A proline on one of the target's strands sits at the heart of this site, with tyrosines, phenylalanines and a valine around it and several arginines nearby. The target is a Pleckstrin Homology (PH) domain-containing protein from Paenibacillus, and the binder is a nanobody.

Target sequence: MDHIAVLPYYRIQREVTGLAQEIEMNARTMTLYSDRIVTKYREFLITEVFDMSFRRMGDEGGFFYLHTSTGVFPYMVEIDPEPFIRIFQQVSIARLK

Starting nanobody: EVQLVESGGRLVRTGGSLRLSCAASGYISEGDVIGWFRQAPGKEREVVAAIHVFVDISWYADSVKGRFTISRDNAKNTVYLQMNSLKPEDTAVYYCARAPPGSEDTTRPEFYEYWGQGTQVTVSS

In silico complex, binder last:
């Protein structure tokens, strides 16, 4: 199945193994399809997603939030997510027809 | 090192109210999520409410929506859970937990790095 848009995001994880603390930056992808959004750990139906919001931190990246019926889910992004948000809005409008 | 200490759990009557506190040692940074979970005997730990500190966004599970309110006191580095209209089904050990920025799934326990030891809430009929 072909995706409509992608948004790269990342997760910083702190793991303590033995004597040392290890910080991992794990790159991930949020993928928009016509009926769903797919992330590493969760798939959302478009009908579950009420809104997307972004709080800029620094130059381009910041905190991106999916507002859904099951929760508010936070993601860290390094690029401006506005293009992804606009495409989601278009997909949501198309589903109303 | 971050430590979380819950307090305020006790026995209350059905219909009663109770406020739980979660005192955090160390700085709560931008992007952190503070969540309240509960675990009843024989059941898995479940999310009750969460607050996204930087954007001041709160979320509630359907079972508590309208009855519970999560809030934060920045000066005291403390998060509260105000529980009103308590029911016997709310009986559980309540835990506060902290997830770092961009934690992805704030509804599941494995995405939280730091946990308190829990406080018992018992609602009698």
């Amino acid at each position: 199945m072909d995706h409509i848009a992608v948004l790269p995001y990342y997760r910083i994880q702190r793991e303590v193994t033995g004597l040392a603390q290890e910080i991992e930056m794990n790159a991930r992808t949020m993928t928009l399809y016509s009926d769903r959004i797919v992330t590493k750990y969760r798939e959302f139906l478009i009908t579950e997603v009420f809104d997307m919001s972004f709080r800029r931190m620094g130059d381009e990246g910041g905190f991106f939030y999916l507002h859904t019926s099951t929760g508010v889910f936070p993601y860290m992004v390094e690029i401006d997510p506005e293009p992804f948000i606009r495409i989601f809005q278009q997909v949501s409008i198309a589903r109303l027809k | 090192e971050v430590q979380l200490v819950e307090s305020g759990g006790r026995l209350v009557r059905t219909g009663g109210s109770l406020r739980l506190s979660c005192a955090a040692s160390g700085y709560i940074s931008e992007g952190d999520v503070i969540g309240w979970f509960r675990q009843a005997p024989g059941k898995e730990r479940e999310v009750v409410a969460a607050i996204h500190v930087f954007v001041d966004i709160s979320w509630y599970a359907d079972s508590v929506k309208g009855r519970f309110t999560i809030s934060r006191d920045n000066a005291k580095n403390t998060v509260y859970l105000q529980m009103n209209s308590l029911k016997p089904e709310d009986t559980a050990v309540y835990y506060c937990a902290r997830a770092p920025p961009g934690s992805e799934d704030t509804t599941r326990p494995e995405f939280y790095e730091y946990w308190g030891q829990g406080t018992q809430v018992t609602v009698s009929s």

All structures and binding outcomes here are computed predictions, and none is measured. Numbering runs sequentially along each chain and follows no antibody scheme.

In the starting model, the nanobody's CDR2 lies against target Tyr65, His67 and Val72, while CDR3 runs past that proline, Pro74, toward target Tyr9 and Tyr41. Each design is made from and compared with the best one so far, which I call the parent sequence.

The first design puts tyrosine in place of Gly102, a CDR3 residue that only grazes target Arg11, Pro74, Tyr75 and Met76. Next to the parent sequence, it is predicted to bind far worse. No reliable binding pose emerges. The loop may run too close to the target for a ring to fit, or it may need glycine's backbone freedom.

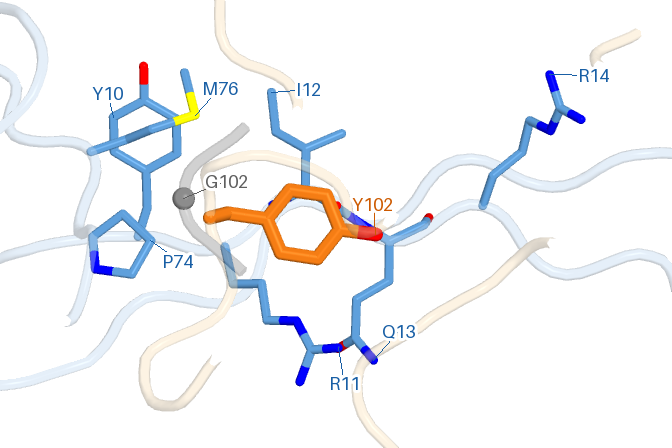
Tyrosine in place of Gly102, overlaid on the parent pose near target Arg11, Pro74 and Met76, with the old side chain gray, the new one orange and target residues blue. Here and below, any dashes link polar atoms that lie close in one sampled model; the text follows the consensus of the predictions, so the two can differ.

Over in CDR2, take valine in place of Ile57, which rests on target His67 and Val72. Binding is expected to decrease sharply relative to the parent sequence, and the nanobody cannot be placed with confidence. Valine is just one carbon smaller, which suggests that isoleucine's full reach matters here.

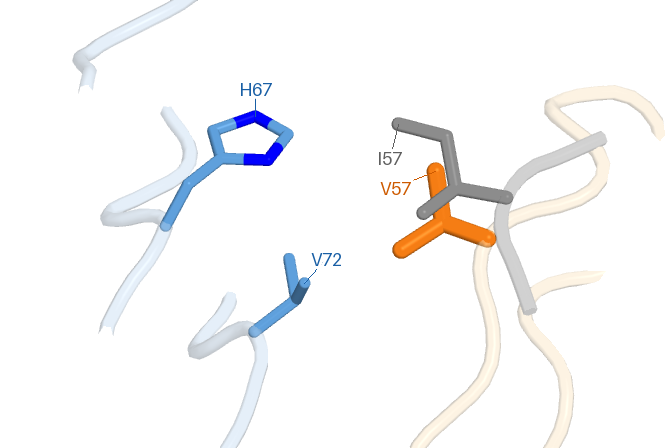
Valine in place of Ile57, beside target His67 and Val72.

Aspartate in place of Glu113 shortens a CDR3 side chain that has no lasting contact with the target. As far as predicted binding goes, the change is strongly detrimental. The model settles on no clear complex, and the contacts don't explain why.

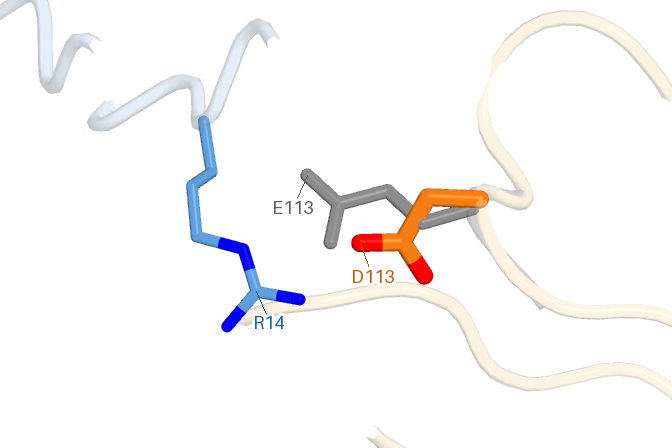
Aspartate in place of Glu113, overlaid on the parent pose near target Arg14.

The next design combines aspartate in place of Glu113 with phenylalanine in place of His52. That CDR2 histidine lies against target Tyr65, Val72 and Pro74 and hydrogen bonds to the Val72 backbone. Introducing the pair raises predicted affinity greatly.

Phe52 keeps all three neighbors without the hydrogen bond, Asp113 still makes no steady contact, and binder Glu30 now leans on target Arg55. Since the aspartate alone does badly, phenylalanine is the likely source of the gain, perhaps because a nonpolar ring suits this hydrophobic patch and is easier to strip of water. Both changes go into the parent sequence.

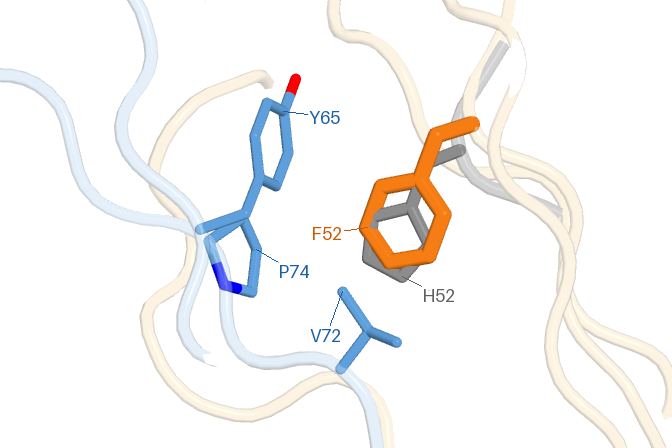
Phenylalanine in place of His52, among target Tyr65, Val72 and Pro74.

Now consider asparagine in place of Ser103, which brushes target Arg11 and Pro74 from CDR3. This probably leaves the nanobody binding much less tightly, according to the prediction, and no convincing pose remains. Such light contacts explain little, though a larger side chain could disturb the loop's shape.

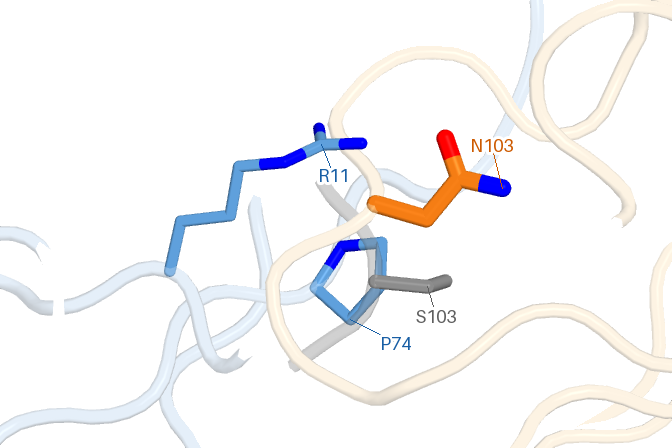
Asparagine in place of Ser103, near target Arg11 and Pro74.

Tryptophan in place of Phe52 enlarges the ring that sits on target Tyr65, Val72 and Pro74. Against the parent sequence, it likely loses by a wide margin on predicted binding. The complex becomes uncertain, plausibly because the patch has room for one ring but not for a fused pair.

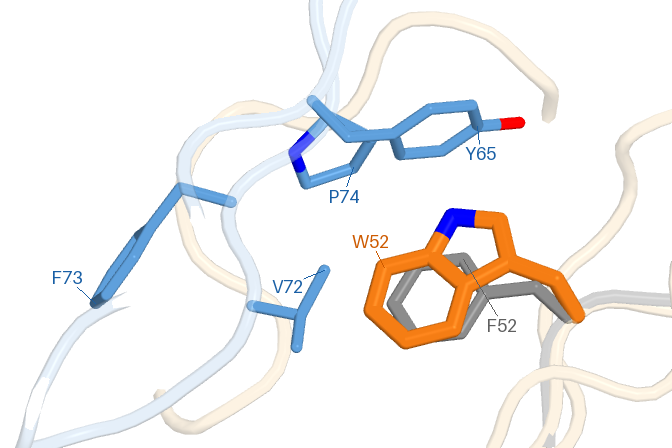
Tryptophan in place of Phe52, overlaid on the parent pose with target Tyr65, Val72, Phe73 and Pro74.

Another design has histidine back in place of Phe52, on that same patch, plus valine in place of Thr106. The threonine, in CDR3, hydrogen bonds to the backbone of target Val72 and touches Pro74. Next to the parent sequence, this variant is modelled as binding far worse, with no dependable pose. Valine lacks the hydroxyl for that bond, but His52 with Asp113 already fares poorly, so the threonine's own contribution stays unknown.

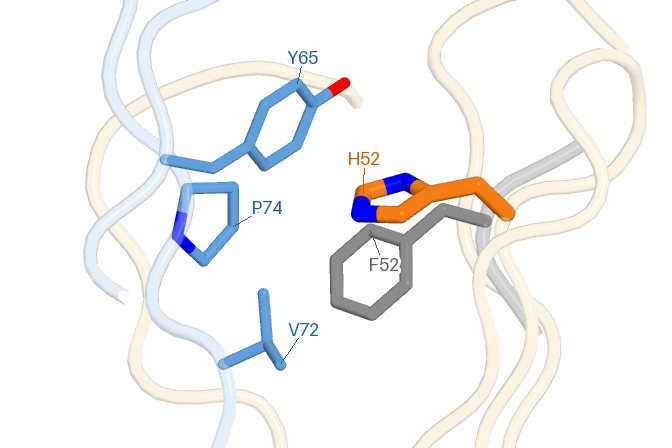
Histidine in place of Phe52, overlaid on the parent pose with target Tyr65, Val72 and Pro74.

Glycine in place of Phe54 removes a CDR2 ring that only skims target Arg55. With this change, binding is expected to increase relative to the parent sequence. The backbone of Gly54 hydrogen bonds to Arg55, while binder Glu30 gives up its packing against target Arg55 and Met57. Dropping a little-used ring may let the backbone turn toward the arginine. Gly54 is carried forward with Phe52 and Asp113.

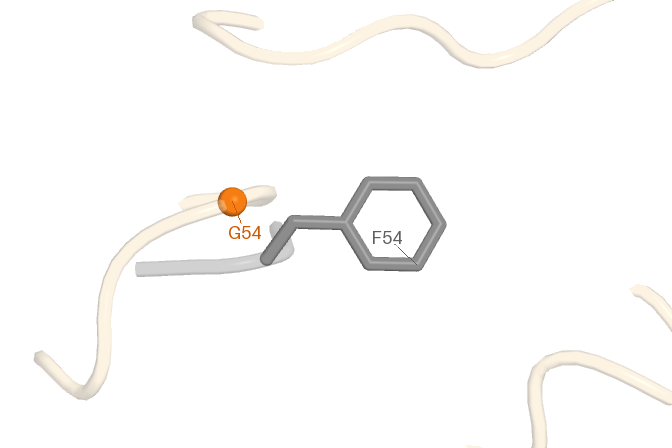
Glycine in place of Phe54, with no target residue near enough to be drawn.

Asparagine in place of Ile57 puts an amide where the parent sequence has hydrocarbon against target Tyr65, His67 and Val72. For predicted binding, this is highly detrimental, and the model finds no pose it can trust. Together with the valine result, it suggests that the position wants a nonpolar side chain of sufficient size.

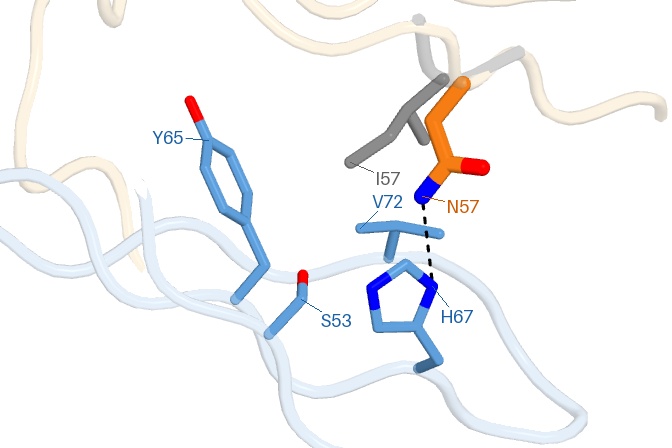
Asparagine in place of Ile57, near target Ser53, Tyr65, His67 and Val72.

Next come tyrosine in place of Phe52 and valine in place of Pro101. The phenylalanine covers target Tyr65, Val72 and Pro74, and the CDR3 proline meets target Phe63 and Met76. Introducing the two lowers computed affinity.

Tyr52 keeps the ring's neighbors and adds a hydrogen bond to the Val72 backbone, while Val101 holds on to Phe63 only. Binder Asp105 gains packing against target Arg42, but binder Glu104 loses its salt bridge to target Arg28 and its backbone hydrogen bond with Pro74. Losing proline's rigidity could shift CDR3, though either change might be responsible. Notice that a bond gained locally can come with bonds lost elsewhere.

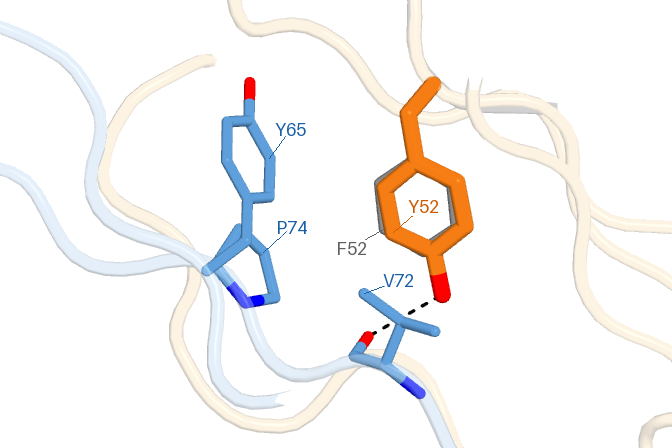
Tyrosine in place of Phe52, among target Tyr65, Val72 and Pro74.

Two glycines change together in a design with tyrosine in place of Gly54 and leucine in place of Gly102. The first bonds through its backbone to target Arg55, and the second lightly contacts target Tyr10, Arg11 and Pro74 through Met76. The prediction is that this leaves the nanobody binding far less tightly, without a well-defined pose. Both positions do better with glycine than with a ring in earlier designs, so bulk at either could be the cause.

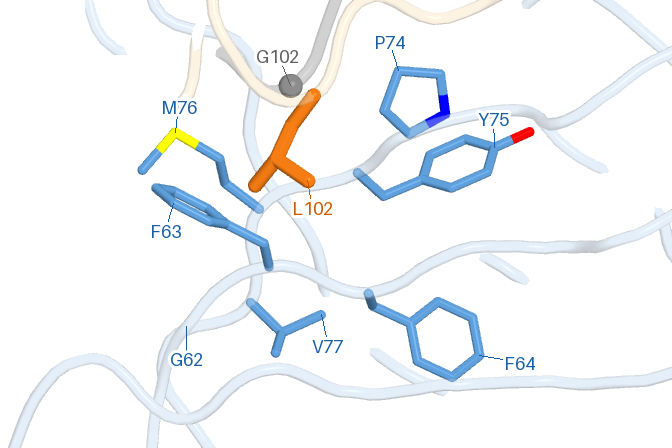
Leucine in place of Gly102, overlaid on the parent pose near target Phe63, Pro74, Tyr75 and Met76.

Then there is tryptophan in place of both Glu30 and Glu104. Glu30, in CDR1, forms a salt bridge with target Arg55. Glu104, in CDR3, nestles among target Tyr9, Arg11, Tyr41 and Tyr75, hydrogen bonds to Tyr9, pairs with Arg28 and bonds backbone to backbone with Pro74. Against the parent sequence, the design likely loses heavily on modelled binding. No credible complex forms. Two charge pairs are removed and much bulk is added, so the blame can't be divided.

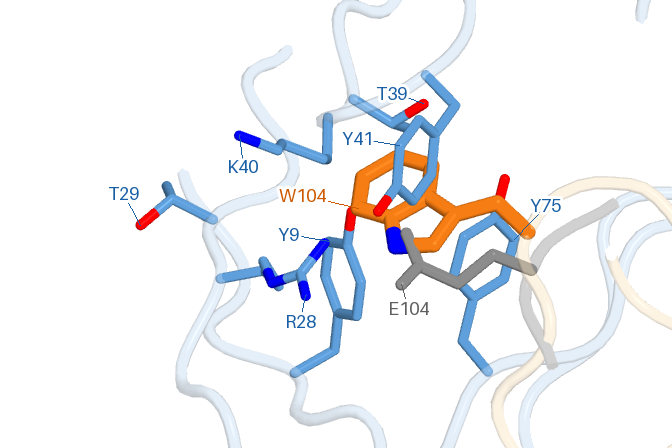
Tryptophan in place of Glu104, overlaid on the parent pose near target Tyr9, Arg28, Tyr41 and Tyr75.

Leucine in place of Glu104 changes only the partner of target Tyr9 and Arg28. Compared with the parent sequence, this variant is predicted to bind far worse, and its placement is unresolved. Leucine is roughly glutamate's size but can make neither the salt bridge nor the side-chain hydrogen bond, which points to the carboxylate as the important feature.

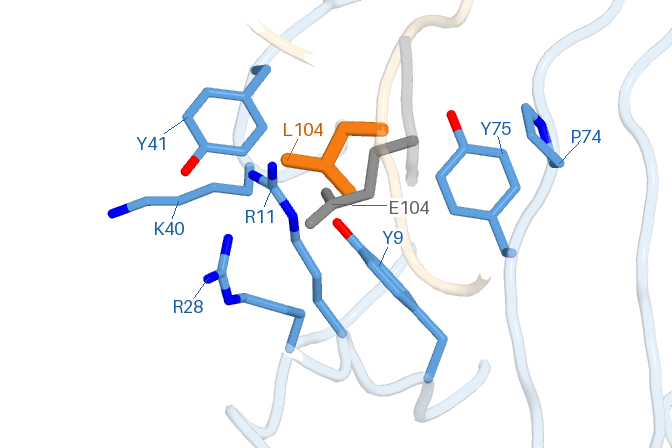
Leucine in place of Glu104, overlaid on the parent pose near target Tyr9, Arg11, Arg28 and Tyr41.

Phenylalanine in place of Glu104 offers a ring to the same cluster of target tyrosines and arginines. Binding is expected to fall steeply relative to the parent sequence. There is no trustworthy pose to inspect. Rings can stack with both kinds of residue, but that apparently cannot replace glutamate's charge and hydrogen bonding.

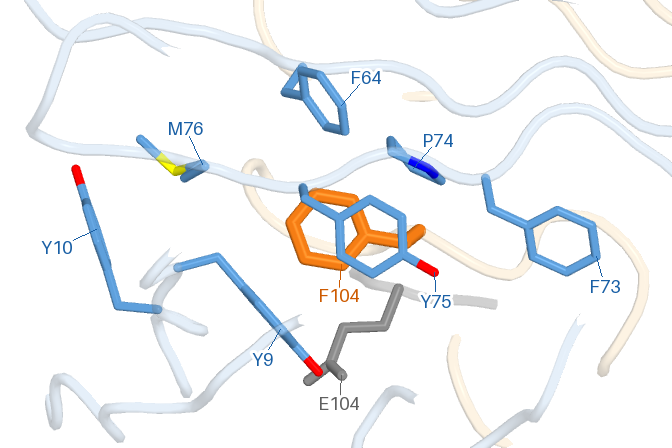
Phenylalanine in place of Glu104, overlaid on the parent pose near target Tyr9, Phe73, Pro74 and Tyr75.

Aspartate in place of Glu30 is paired with arginine in place of Trp59. The glutamate bridges to target Arg55, and the CDR2 tryptophan lies across target Thr70, Gly71 and Val72. As far as computed binding goes, the combination is severely detrimental, leaving no clear docking arrangement. A shorter acid may miss Arg55, or arginine may be a poor substitute for a broad ring on an already arginine-rich site. Neither change is tested alone.

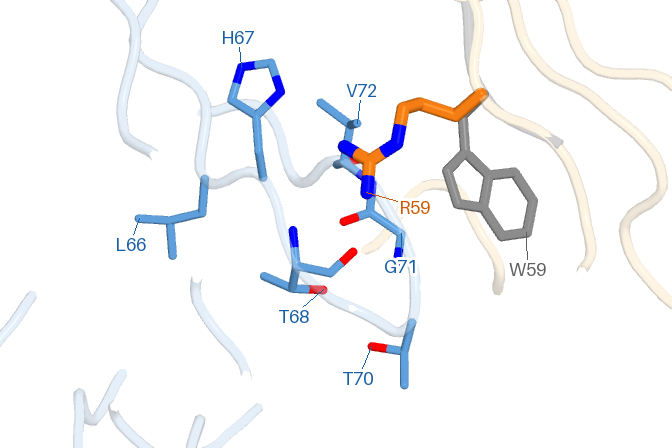
Arginine in place of Trp59, overlaid on the parent pose near target His67, Thr70, Gly71 and Val72.

Isoleucine in place of Val55 adds one carbon to a CDR2 residue touching target Arg55 and Tyr65. Introducing it lowers predicted affinity. Ile55 retains only Tyr65, and nearby binder Ile57 loses its contacts with target Tyr65, His67 and Val72. The extra bulk seems to push that neighbor off the surface.

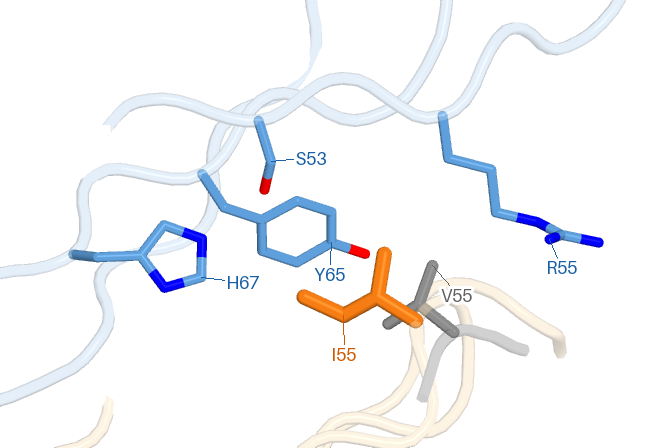
Isoleucine in place of Val55, near target Ser53, Arg55, Tyr65 and His67.

Arginine in place of Gly102 and glutamate in place of Ser103 put opposite charges on two small CDR3 residues, both in glancing contact with target Arg11 and Pro74. By the prediction, this probably leaves the nanobody binding much less tightly. No firm pose appears. The changes can't be separated, but the result fits the idea that this stretch tolerates little added bulk.

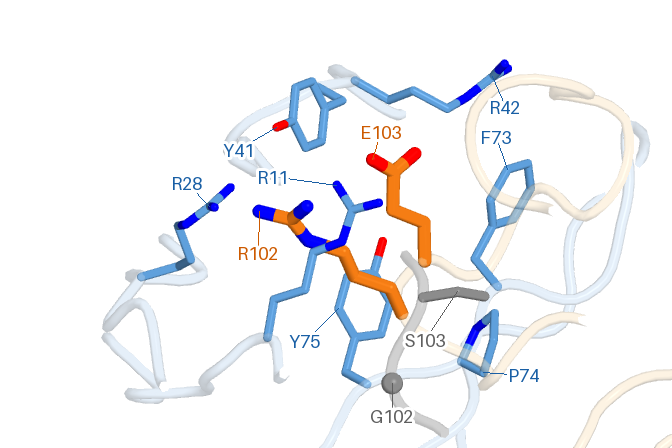
Arginine in place of Gly102 and glutamate in place of Ser103, overlaid on the parent pose near target Arg11, Arg28, Tyr41 and Pro74.

The best design overall has phenylalanine in place of His52, glycine in place of Phe54 and aspartate in place of Glu113. It is predicted to bind far better than the start, with a confidently modelled interface.

Its sequence: EVQLVESGGRLVRTGGSLRLSCAASGYISEGDVIGWFRQAPGKEREVVAAIFVGVDISWYADSVKGRFTISRDNAKNTVYLQMNSLKPEDTAVYYCARAPPGSEDTTRPEFYDYWGQGTQVTVSS

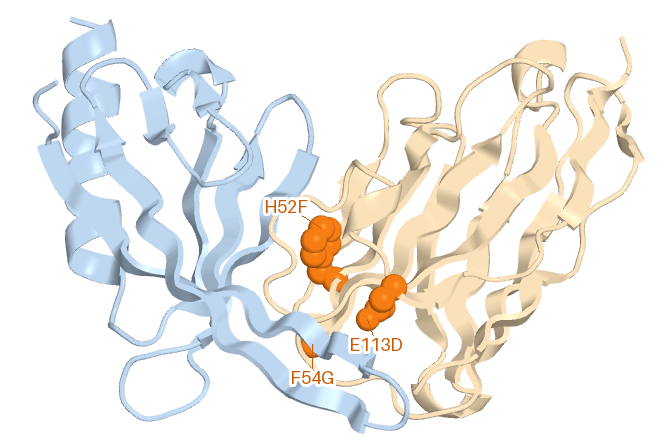
The whole final complex, with the target pale blue, the nanobody pale orange and the side chains that differ from the start as orange spheres.

For this target, the predictions favor a closely fitted, mostly nonpolar CDR2. That means phenylalanine at binder position 52 against target Tyr65, Val72 and Pro74, valine at 55 and isoleucine at 57, with glycine at 54 offering its backbone to target Arg55. Binder Trp59 covers target Thr70 through Val72 and binder Glu30 pairs with Arg55, although neither is varied on its own.

In CDR3, they favor small residues at 102 and 103, followed by glutamate at 104 to engage target Tyr9 and Arg28. The remaining contacts are modelled but not tested individually: binder Pro101 on target Phe63 and Met76, binder Asp105 with target Arg42, binder Thr106 and Thr107 along target Val72 through Pro74, binder Phe111 on target Arg11 and Tyr41, and binder Tyr114 bonded to target Arg14.

They disfavor hydrophobic replacements for binder Glu104, added bulk at 102 or 103, tryptophan at 52, a ring at 54, and a shorter or polar side chain at 57. Size deserves as much care as chemistry, since one carbon more at 55 or one fewer at 57 is enough to weaken predicted binding.